# Side-chain swaps in an antibody Fv against a DUF7660 protein

A phenylalanine on a helix, touched by both chains of the starting antibody, marks the site on the target, a DUF7660 domain-containing protein from Bacteroidota. Other aromatic side chains and several acidic ones share this surface.

Target sequence: MTRKEFIEFIKEFRNDLENNKSEWENQTLENFLEAMERYTEDIQGYYDNFDFKMNADEPSWENFMNILIGSSIYE

Starting Fv: VH: QVQLVQSGAEVKKPGASVKVSCKASGYTFTLHNTNWVRQAPGQGLEWMGEIYNYFGDTYYDEKFQGRVTMTRDTSISTAYMELSRLRSDDTAVYYCARDGSGYGSRFAYWGQGTTVTVSS VL: DIQMTQSPSFLSASVGDRVTITCRASQSIYYFLAWYQQKPEKAPKRLIYKASRLASGVPSRFSGSGSGTEFTLTISSLQPEDFATYYCQQYYKYPLTFGQGTKLEIK

The two are predicted to dock like this:
């Protein structure tokens, strides 16, 4: 995943917040960042349980995208 | 309003293949995943697999490995499930379902189902 | 694989009754459990997610509880439209698995 592809993802993600806000668990900046902290801590467990071949300790645009998507819905 | 609209009923002979479509609307297709679940007559729900709509990565239940292929076309917000080498015990209703990525809410929305009948 | 076992498999109750259906996981799934209602000839409808969270549009007479390996779905005052088959489902890890179902019949 490239930086340009990540920018396109961010456009989609912002549009999703605007149009589908009710589908987001974490709708405020405060709640989103709190969820991001917890999800980033847990995401390697998710990768392992769902057979992802990804390492959460290696920075990448795909890891950042997955963290952001998860943060919108993580309880 | 979220909708998942599936292709129509199919009647197939043993040994054939079937491809079921699931057209999504009312949400950002690429930010969610598509699951496929089937239900034989009078039986419970059976998970078949999941496709990650964004990149197209797939995960199949072992029972279907080698016979099932899940794909999607992001340009028309449509997911597909193809099951090959059909046999009579593949007779079932096949459902698509949307879920969130990660540990998000699972199977919030379902398609109407596609009846596949496999008979000689 | 995580096996999901529901009890009872069949339940008969009267309108107004409190009904409880249980679901046991063969290993801990934390809270990653959902409950579905399915009426004949219809797609399943999600009732509960994250073990205890009521899905949008679901009547408040439905509630879920539990964590780890033991979970319950409760209908506090049964209505005629609640006759259906109910499924639990874990989404903690692959493969995703459903319980065998509980058929609820209204007397």
């Amino acid at each position: 995943m490239t930086r340009k592809e990540f920018i396109e993802f961010i456009k989609e993600f912002r549009n999703d917040l605007e149009n589908n806000k009710s589908e987001w668990e974490n709708q405020t900046l405060e709640n989103f960042l709190e969820a991001m902290e917890r999800y980033t801590e847990d995401i390697q467990g998710y990768y392992d349980n769902f057979d992802f071949k990804m390492n959460a300790d290696e920075p990448s645009w795909e890891n950042f995208m997955n963290i952001l998507i998860g943060s919108s819905i993580y309880e | 309003q979220v909708q998942l609209v599936q292709s129509g009923a199919e009647v197939k002979k043993p040994g054939a293949s079937v491809k079921v479509s699931c057209k999504a609307s009312g949400y950002t297709f690429t930010l969610h995943n598509t699951n496929w679940v089937r239900q034989a007559p009078g039986q419970g729900l059976e998970w078949m697999g999941e496709i990650y709509n964004y990149f197209g990565d797939t995960y199949y239940d072992e029972k279907f490995q080698g016979r099932v292929t899940m794909t999607r076309d992001t340009s028309i917000s449509t997911a597909y499930m193809e099951l090959s080498r059909l046999r009579s015990d593949d007779t079932a209703v096949y459902y698509c379902a949307r879920d969130g990525s990660g540990y998000g809410s699972r199977f919030a929305y379902w398609g109407q189902g596609t009846t596949v009948t496999v008979s000689s | 694989d995580i096996q999901m076992t529901q009890s009872p498999s069949f339940l008969s109750a009267s309108v107004g009754d409190r009904v409880t259906i249980t679901c046991r996981a063969s290993q801990s799934i934390y809270y990653f459990l959902a409950w579905y209602q399915q009426k004949p000839e219809k797609a399943p409808k999600r009732l509960i997610y994250k073990a205890s969270r009521l899905a949008s549009g679901v009547p408040s007479r439905f509630s879920g509880s539990g964590s780890g390996t033991e979970f319950t779905l409760t209908i506090s005052s049964l209505q005629p439209e609640d006759f259906a088959t109910y499924y639990c489902q874990q989404y903690y890890k692959y493969p995703l698995t459903f319980g065998q179902g509980t058929k609820l019949e209204i007397k």

Every structure and effect reported here comes from computational prediction, not measurement. Binder residues are labelled VH or VL and numbered sequentially along each chain; unlabelled residues belong to the target. Each design is built on and compared with the best so far, called the template.

## Design 1: VH G26S/Y52Q/Y103R and VL Y94R

VH Gly26 grazes Asn20, while VH Tyr52 hydrogen-bonds to Tyr46 and rests on Phe52. VH Tyr103 lies against Tyr46, Phe50 and Tyr74, VL Tyr94 against Phe50, and both hydrogen-bond to Asn49. In predicted binding, these swaps make the binder inferior to the template.

VL Arg94 still engages Phe50, but VH Ser26, VH Gln52 and VH Arg103 make faint contact at most. Lost packing against the target's rings is the likely cost.

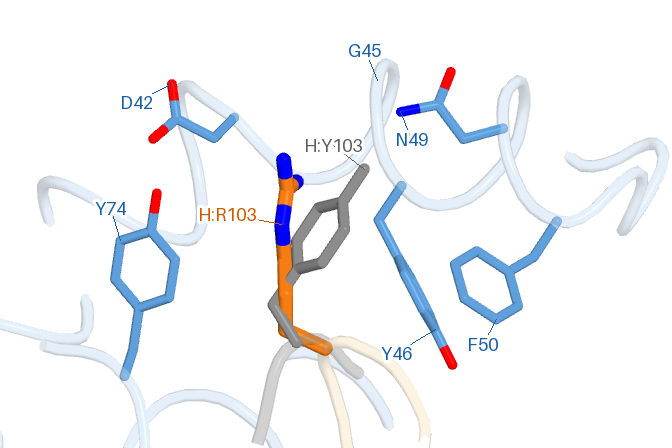
VH Y103R near Tyr46, Phe50 and Tyr74, with the old side chain gray, the new one orange and target residues blue. These views use one predicted model apiece and draw its polar contacts as dashes; the text counts only contacts that most of the models share.

## Design 2: VH Y52Q/Y54L/Y59F/R106W

VH Tyr52 contacts Tyr46 and Phe52, VH Tyr54 covers Phe9 and Met65, and VH Tyr59 meets Asp51. VH Arg106 has no stable partner. The variant is predicted to bind far less tightly than the template.

VH Gln52 loses the Tyr46 hydrogen bond, VH Leu54 keeps only Met65, VH Phe59 shifts to Phe52, and VH Trp106 remains unengaged. Thinner CDR-H2 contact probably contributes.

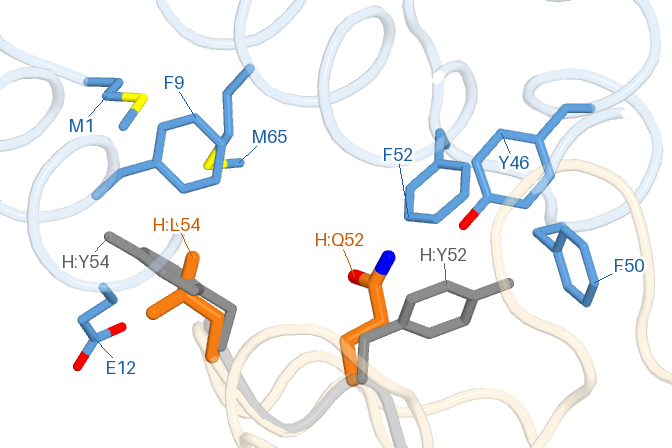
VH Y52Q/Y54L with Phe9, Tyr46, Phe52 and Met65.

## Design 3: VH T28H/T30E

VH Thr28 and VH Thr30 hydrogen-bond to Asp16 and Glu12, respectively. The variant is expected to bind the target worse.

VH His28 leans on Asn15 and Asp16 without the hydrogen bond, and VH Glu30 brings a negative charge close to Glu12. Small hydroxyl groups seem better suited to this acidic stretch.

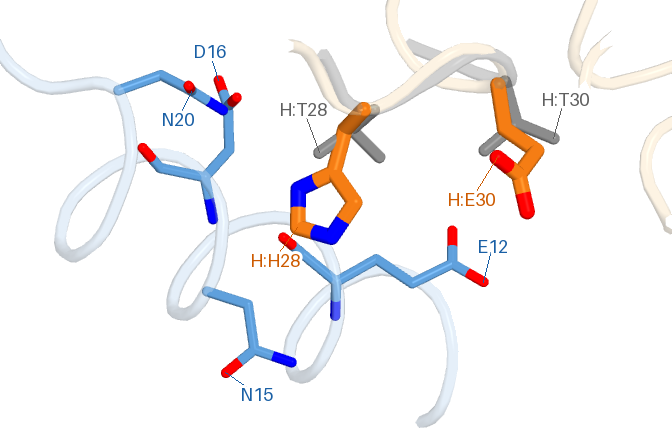
VH T28H/T30E beside Glu12, Asn15 and Asp16.

## Design 4: VH Y59Q/G102E

VH Tyr59 touches Asp51, and the VH Gly102 backbone hydrogen-bonds to Tyr46. When these swaps are modeled, the complex is destabilized.

VH Gln59 disengages, VH Glu102 sits near Glu75, and both VH Tyr103 and VL Tyr94 lose their hydrogen bonds to Asn49. Repulsion between the glutamates may unsettle the neighbouring loops.

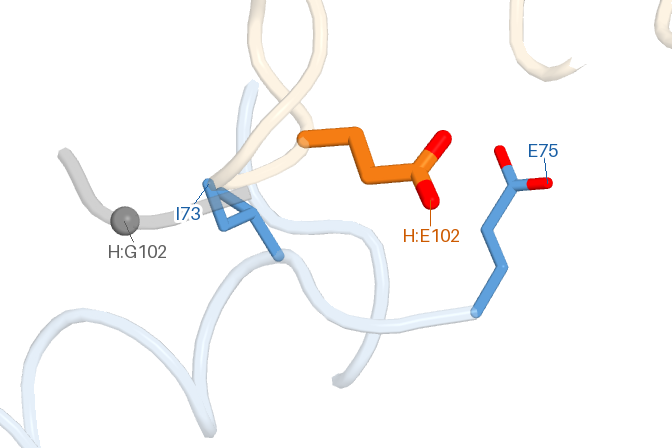
VH G102E near Ile73 and Glu75, with the old binder laid onto the new pose.

## Design 5: VH Y52T/Y103R

Both tyrosines contact Tyr46, with VH Tyr52 also reaching Phe52 and VH Tyr103 reaching Asn49, Phe50 and Tyr74. The variant's computed affinity is lower than the template's.

VH Thr52 makes no lasting contact, and VH Arg103 only brushes Ile73. As in design 1, polar replacements appear to serve this aromatic patch poorly.

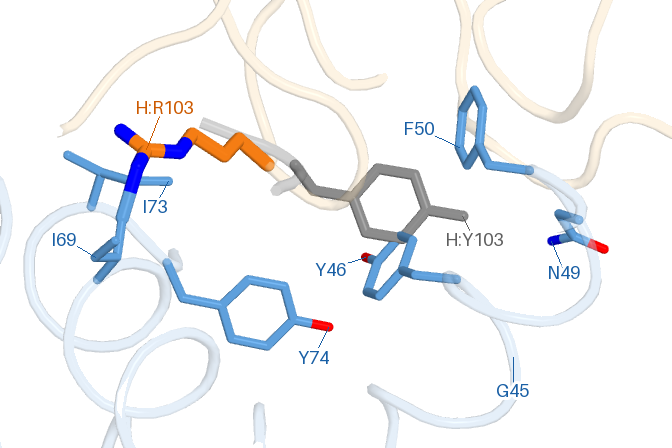
VH Y103R with Tyr46, Phe50, Ile73 and Tyr74.

## Design 6: VH T28Y/F55Y

VH Thr28 hydrogen-bonds to Asp16, and VH Phe55 lies against Met1 and Met65. In modeled binding, these swaps make the binder far inferior to the template.

The variant cannot be placed reliably on the target, so its contacts offer no explanation.

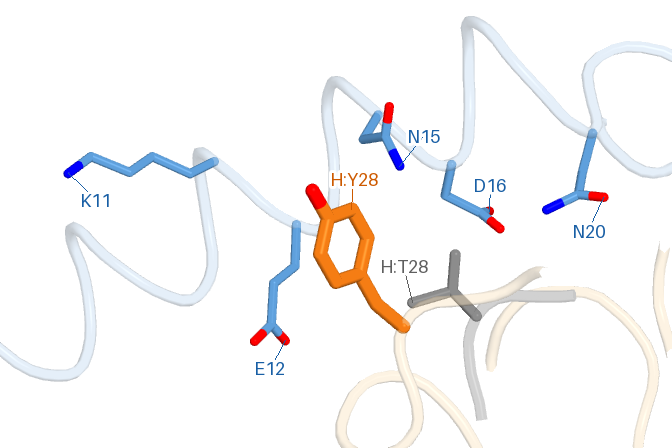
VH T28Y with Glu12, Asp16 and Asn20.

## Design 7: VH L31F and VL Y94F

VH Leu31 sits among Phe9, Phe13, Asp16 and Ile69. VL Tyr94 touches Phe50 and shares a backbone hydrogen bond with Asn49. The variant is predicted to bind more tightly than the template and replaces it.

VH Phe31 keeps the leucine's partners and adds Glu12, although VH Thr30 loses its hydrogen bond there. VL Phe94 preserves the tyrosine's contacts. The larger VH side chain plausibly fills its mostly nonpolar site better, but neither swap is tested alone.

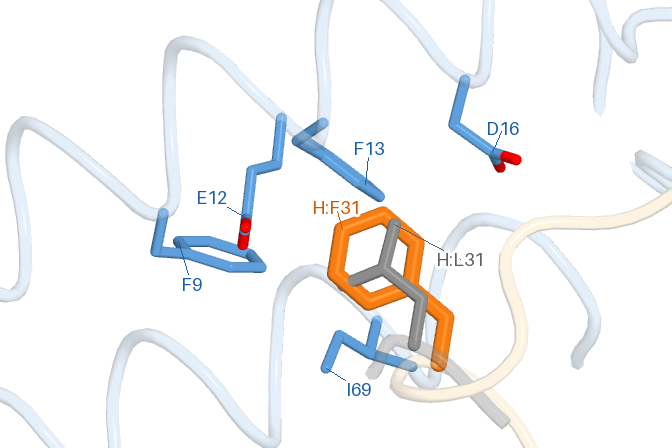
VH L31F among Phe9, Glu12, Phe13, Asp16 and Ile69.

## Design 8: VH T28D and VL Y49L

In this template, VH Thr28 hydrogen-bonds to Asp16 and Asn20, and the framework residue VL Tyr49 touches Glu75. The variant is expected to bind the target far worse.

VH Asp28 trades those hydrogen bonds for a carboxylate beside Asp16. VL Leu49 still touches Glu75, and VL Arg53 gains a salt bridge to it, which apparently cannot offset the lost bonds and repulsion.

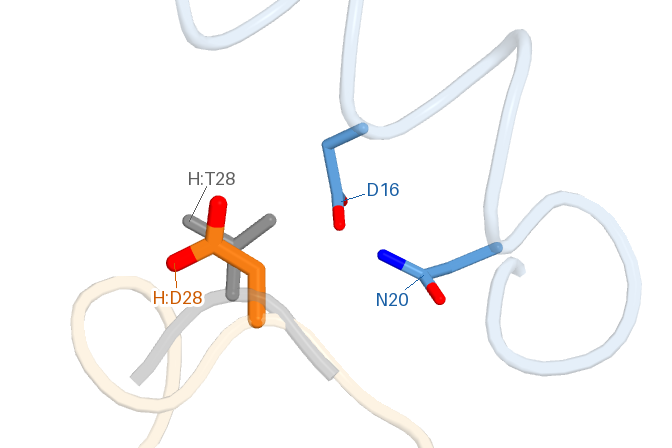
VH T28D beside Asp16 and Asn20.

## Design 9: VH Y52L/Y103F and VL R53K/F94V

VH Tyr52 rests on Phe52 and hydrogen-bonds to the Phe50 backbone. VH Tyr103 and VL Phe94 each touch Phe50 and bond to Asn49, the former also covering Tyr46, while VL Arg53 grazes Glu75. When these swaps are modeled, the complex is stabilized, and the design becomes the template.

VH Leu52 retains Phe52, and VH Phe103 lies against Gly45, Tyr46 and Phe50. VL Lys53 and VL Val94 keep their predecessors' contacts, and VL Tyr49 gains a hydrogen bond to Glu75. The two VH hydroxyls seem dispensable if nonpolar packing remains, though no single swap can be credited.

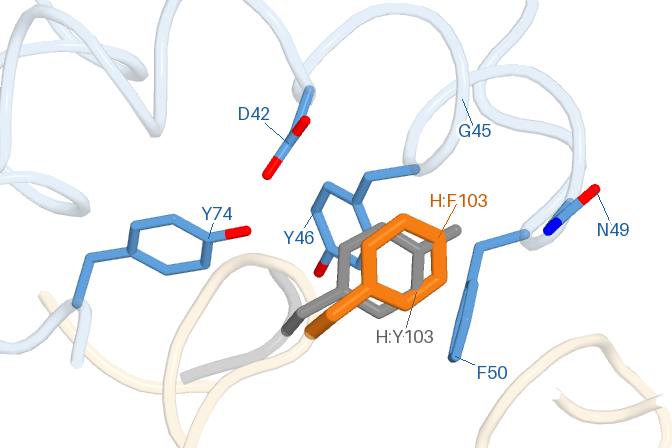
VH Y103F with Gly45, Tyr46, Asn49 and Phe50.

## Design 10: VH G102A/G104L

The VH Gly102 backbone now hydrogen-bonds to Tyr39, and VH Gly104 has no consistent partner. The variant's predicted affinity is higher than the template's, and both swaps carry forward.

VH Ala102 keeps that bond and nestles against Tyr39 and Ile73, while VH Leu104 covers Tyr46. VH Phe103 leaves Gly45 for Tyr47 and Phe52, and VH Asp57 also reaches Phe52, though VH Tyr109 loses its bond to Glu23. Replacing the glycines probably buries more nonpolar surface and may stiffen CDR-H3.

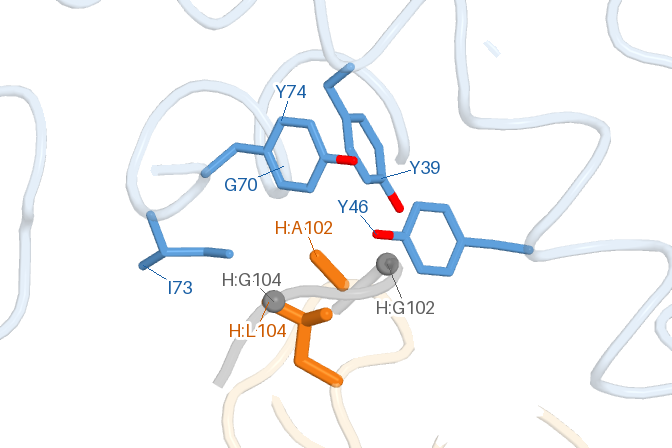
VH G102A/G104L with Tyr39, Tyr46 and Ile73.

## Design 11: VH F31M/G100R

VH Phe31 contacts Phe9, Glu12, Phe13, Asp16 and Ile69, and VH Gly100 skims Ile73. In computed binding, these swaps leave the binder far inferior to the template.

VH Met31 loses Ile69. VH Arg100 gains a salt bridge to Asp16, a hydrogen bond to Ser72 and packing against Ile73. These gains make the result hard to explain from contacts alone; losing the ring or stripping water from the arginine may outweigh them.

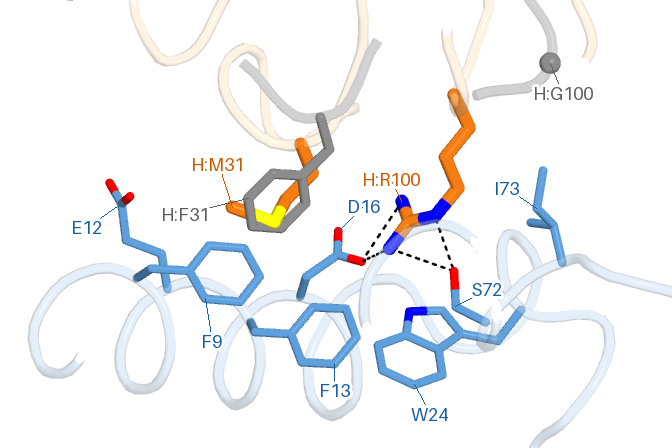
VH F31M/G100R with Phe9, Phe13, Asp16, Ser72 and Ile73.

## Design 12: VH F55N/S105F

VH Phe55 now rests on Glu62, and VH Ser105 on Phe50. The modeled complex holds together far less tightly than the template's.

VH Asn55 scarcely reaches Glu62. VH Phe105 still meets Phe50, but VL Leu96 loses that contact. Either the missing CDR-H2 ring or crowding around Phe50 could be responsible.

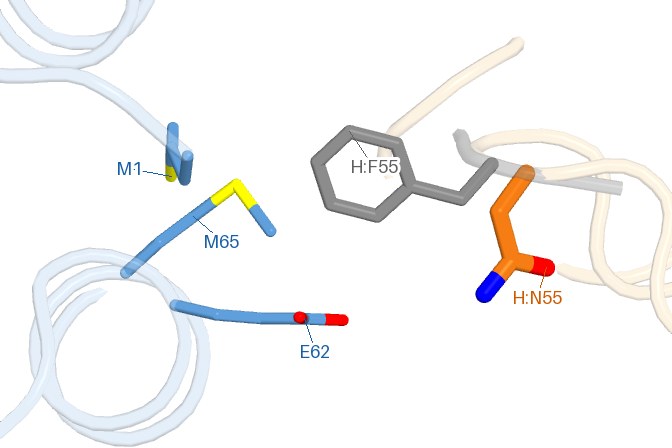
VH F55N with Met1, Glu62 and Met65.

## Design 13: VH F103Y and VL K93Q

VH Phe103 sits among Tyr46, Tyr47, Phe50 and Phe52, and VL Lys93 lies along Asn49. The variant is predicted to bind the target far worse.

VL Gln93 retains Asn49, but VH Tyr103 and VH Ser105 both lose Phe50. A hydroxyl may fit poorly in the aromatic cluster, although removing a positive charge against an acidic target could also matter.

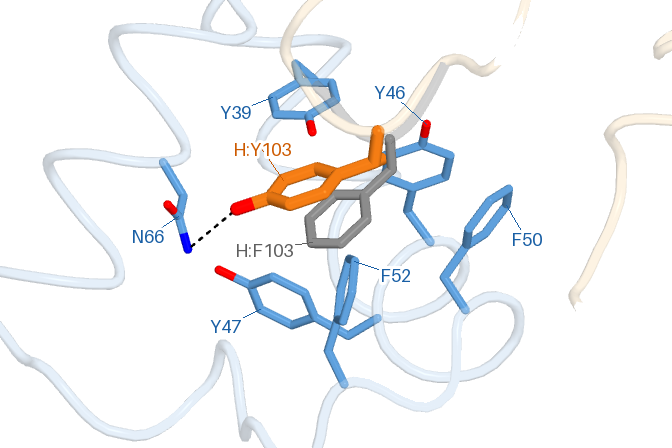
VH F103Y among Tyr46, Tyr47, Phe50 and Phe52.

## Design 14: VH F31L/A102G/F103Y/L104G

These swaps restore starting residues. In the template, VH Phe31 occupies the site around Phe13, VH Ala102 touches Tyr39 and Ile73, VH Phe103 fills the aromatic cluster, and VH Leu104 covers Tyr46. When the reversions are modeled, the complex is greatly destabilized.

VH Leu31 loses Glu12, the glycines give up their predecessors' packing, and VH Tyr103 leaves Tyr47 and Phe52. Hydrogen bonds to Glu12, Tyr46 and Asn49 return, suggesting that they are worth less than the lost packing.

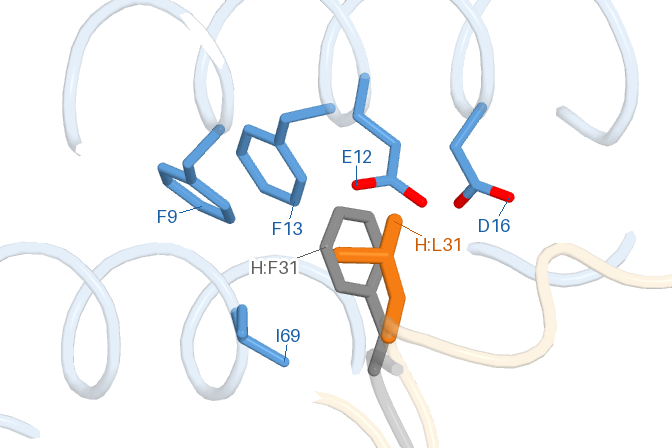
VH F31L with Phe9, Glu12, Phe13, Asp16 and Ile69.

## Design 15: VH F103M and VL V94S

VH Phe103 spans the aromatic cluster, while VL Val94 touches Phe50 and Asp51 and bonds to the Asn49 backbone. The variant's expected affinity is lower than the template's.

VH Met103 keeps only Tyr46, VL Ser94 loses Asp51, and the bond from VH Ala102 to Tyr39 disappears. A flexible chain apparently bridges the cluster less well than a flat ring, even though both are nonpolar.

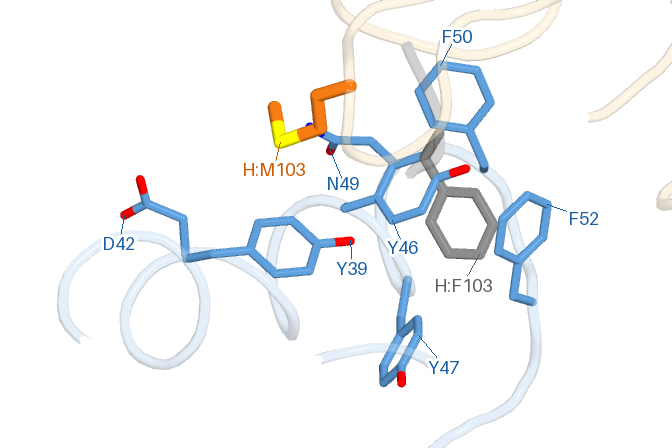
VH F103M with Tyr39, Tyr46, Tyr47, Phe50 and Phe52.

## Design 16: VH F103Y and VL K93I

VH Phe103 contacts Tyr46, Tyr47, Phe50 and Phe52, and VL Lys93 contacts Asn49. In predicted binding, the pair of swaps makes the binder far inferior to the template.

VL Ile93 stays on Asn49. VH Tyr103 hydrogen-bonds to Asn49 but leaves Tyr47 and Phe52, perhaps because its hydroxyl needs a polar partner. As in design 13, the lysine is lost too, so the two effects cannot be separated.

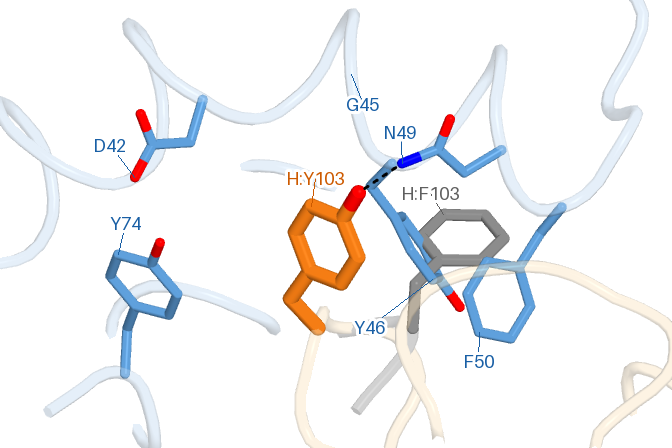
VH F103Y near Tyr46, Asn49 and Phe50, with the old binder laid onto the new pose.

## Design 17: VH A102G and VL V94Y

VH Ala102 engages Tyr39 and Ile73, and VL Val94 engages Asn49, Phe50 and Asp51. The variant is computed to bind far less tightly than the template.

VH Gly102 merely brushes Phe50, and VH Leu104 moves from Tyr46 to Ile73. VL Tyr94 touches Phe50 and Phe52 but lacks the backbone bond to Asn49. A looser CDR-H3 and a bulkier CDR-L3 may together disturb the fit.

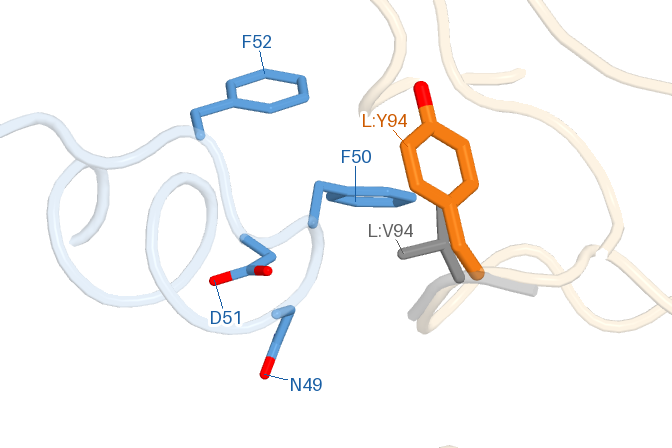
VL V94Y with Asn49, Phe50, Asp51 and Phe52.

## The final design: VH L31F/Y52L/G102A/Y103F/G104L and VL R53K/Y94V

Design 10, which builds on designs 7 and 9, is the best overall. It is predicted to bind far better than the starting Fv, and its interface is modeled with confidence.

Final Fv: VH: QVQLVQSGAEVKKPGASVKVSCKASGYTFTFHNTNWVRQAPGQGLEWMGEILNYFGDTYYDEKFQGRVTMTRDTSISTAYMELSRLRSDDTAVYYCARDGSAFLSRFAYWGQGTTVTVSS VL: DIQMTQSPSFLSASVGDRVTITCRASQSIYYFLAWYQQKPEKAPKRLIYKASKLASGVPSRFSGSGSGTEFTLTISSLQPEDFATYYCQQYYKVPLTFGQGTKLEIK

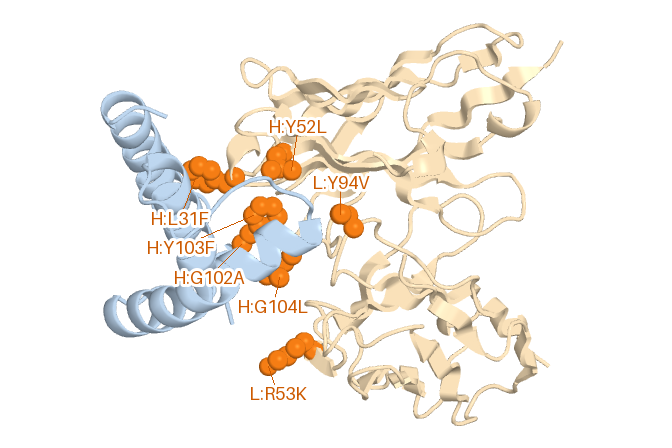
The whole final complex, with the target pale blue, the binder pale orange and side chains that differ from the start as orange spheres.

## What the target wants from a binder

The predictions favor nonpolar packing against the target's aromatic residues, although every preference is inferred from grouped swaps. CDR-H3 supplies the core: a ring without a hydroxyl, VH Phe103, among Tyr46, Tyr47, Phe50 and Phe52, flanked by small VH Ala102 on Tyr39 and Ile73 and larger VH Leu104 on Tyr46. Aliphatic side chains suffice nearby, with VH Leu52 on Phe52 and VL Val94 on Phe50, its backbone bonded to Asn49.

A second patch, around Phe9, Phe13 and Ile69, favors the ring of VH Phe31. Acidic residues take complementary partners: the hydroxyl of VH Thr28 bonds to Asp16, while VH Arg98 and VH Arg106 form salt bridges to Glu23 and Glu75.

The predictions disfavor acidic side chains at VH 28, 30 and 102, polar ones at VH 52 and 103, and a return to glycine at VH 102 and 104. Designs that replace VH Phe55 or VL Lys93 also fare poorly, and added hydrogen bonds or salt bridges do not appear to repay lost packing.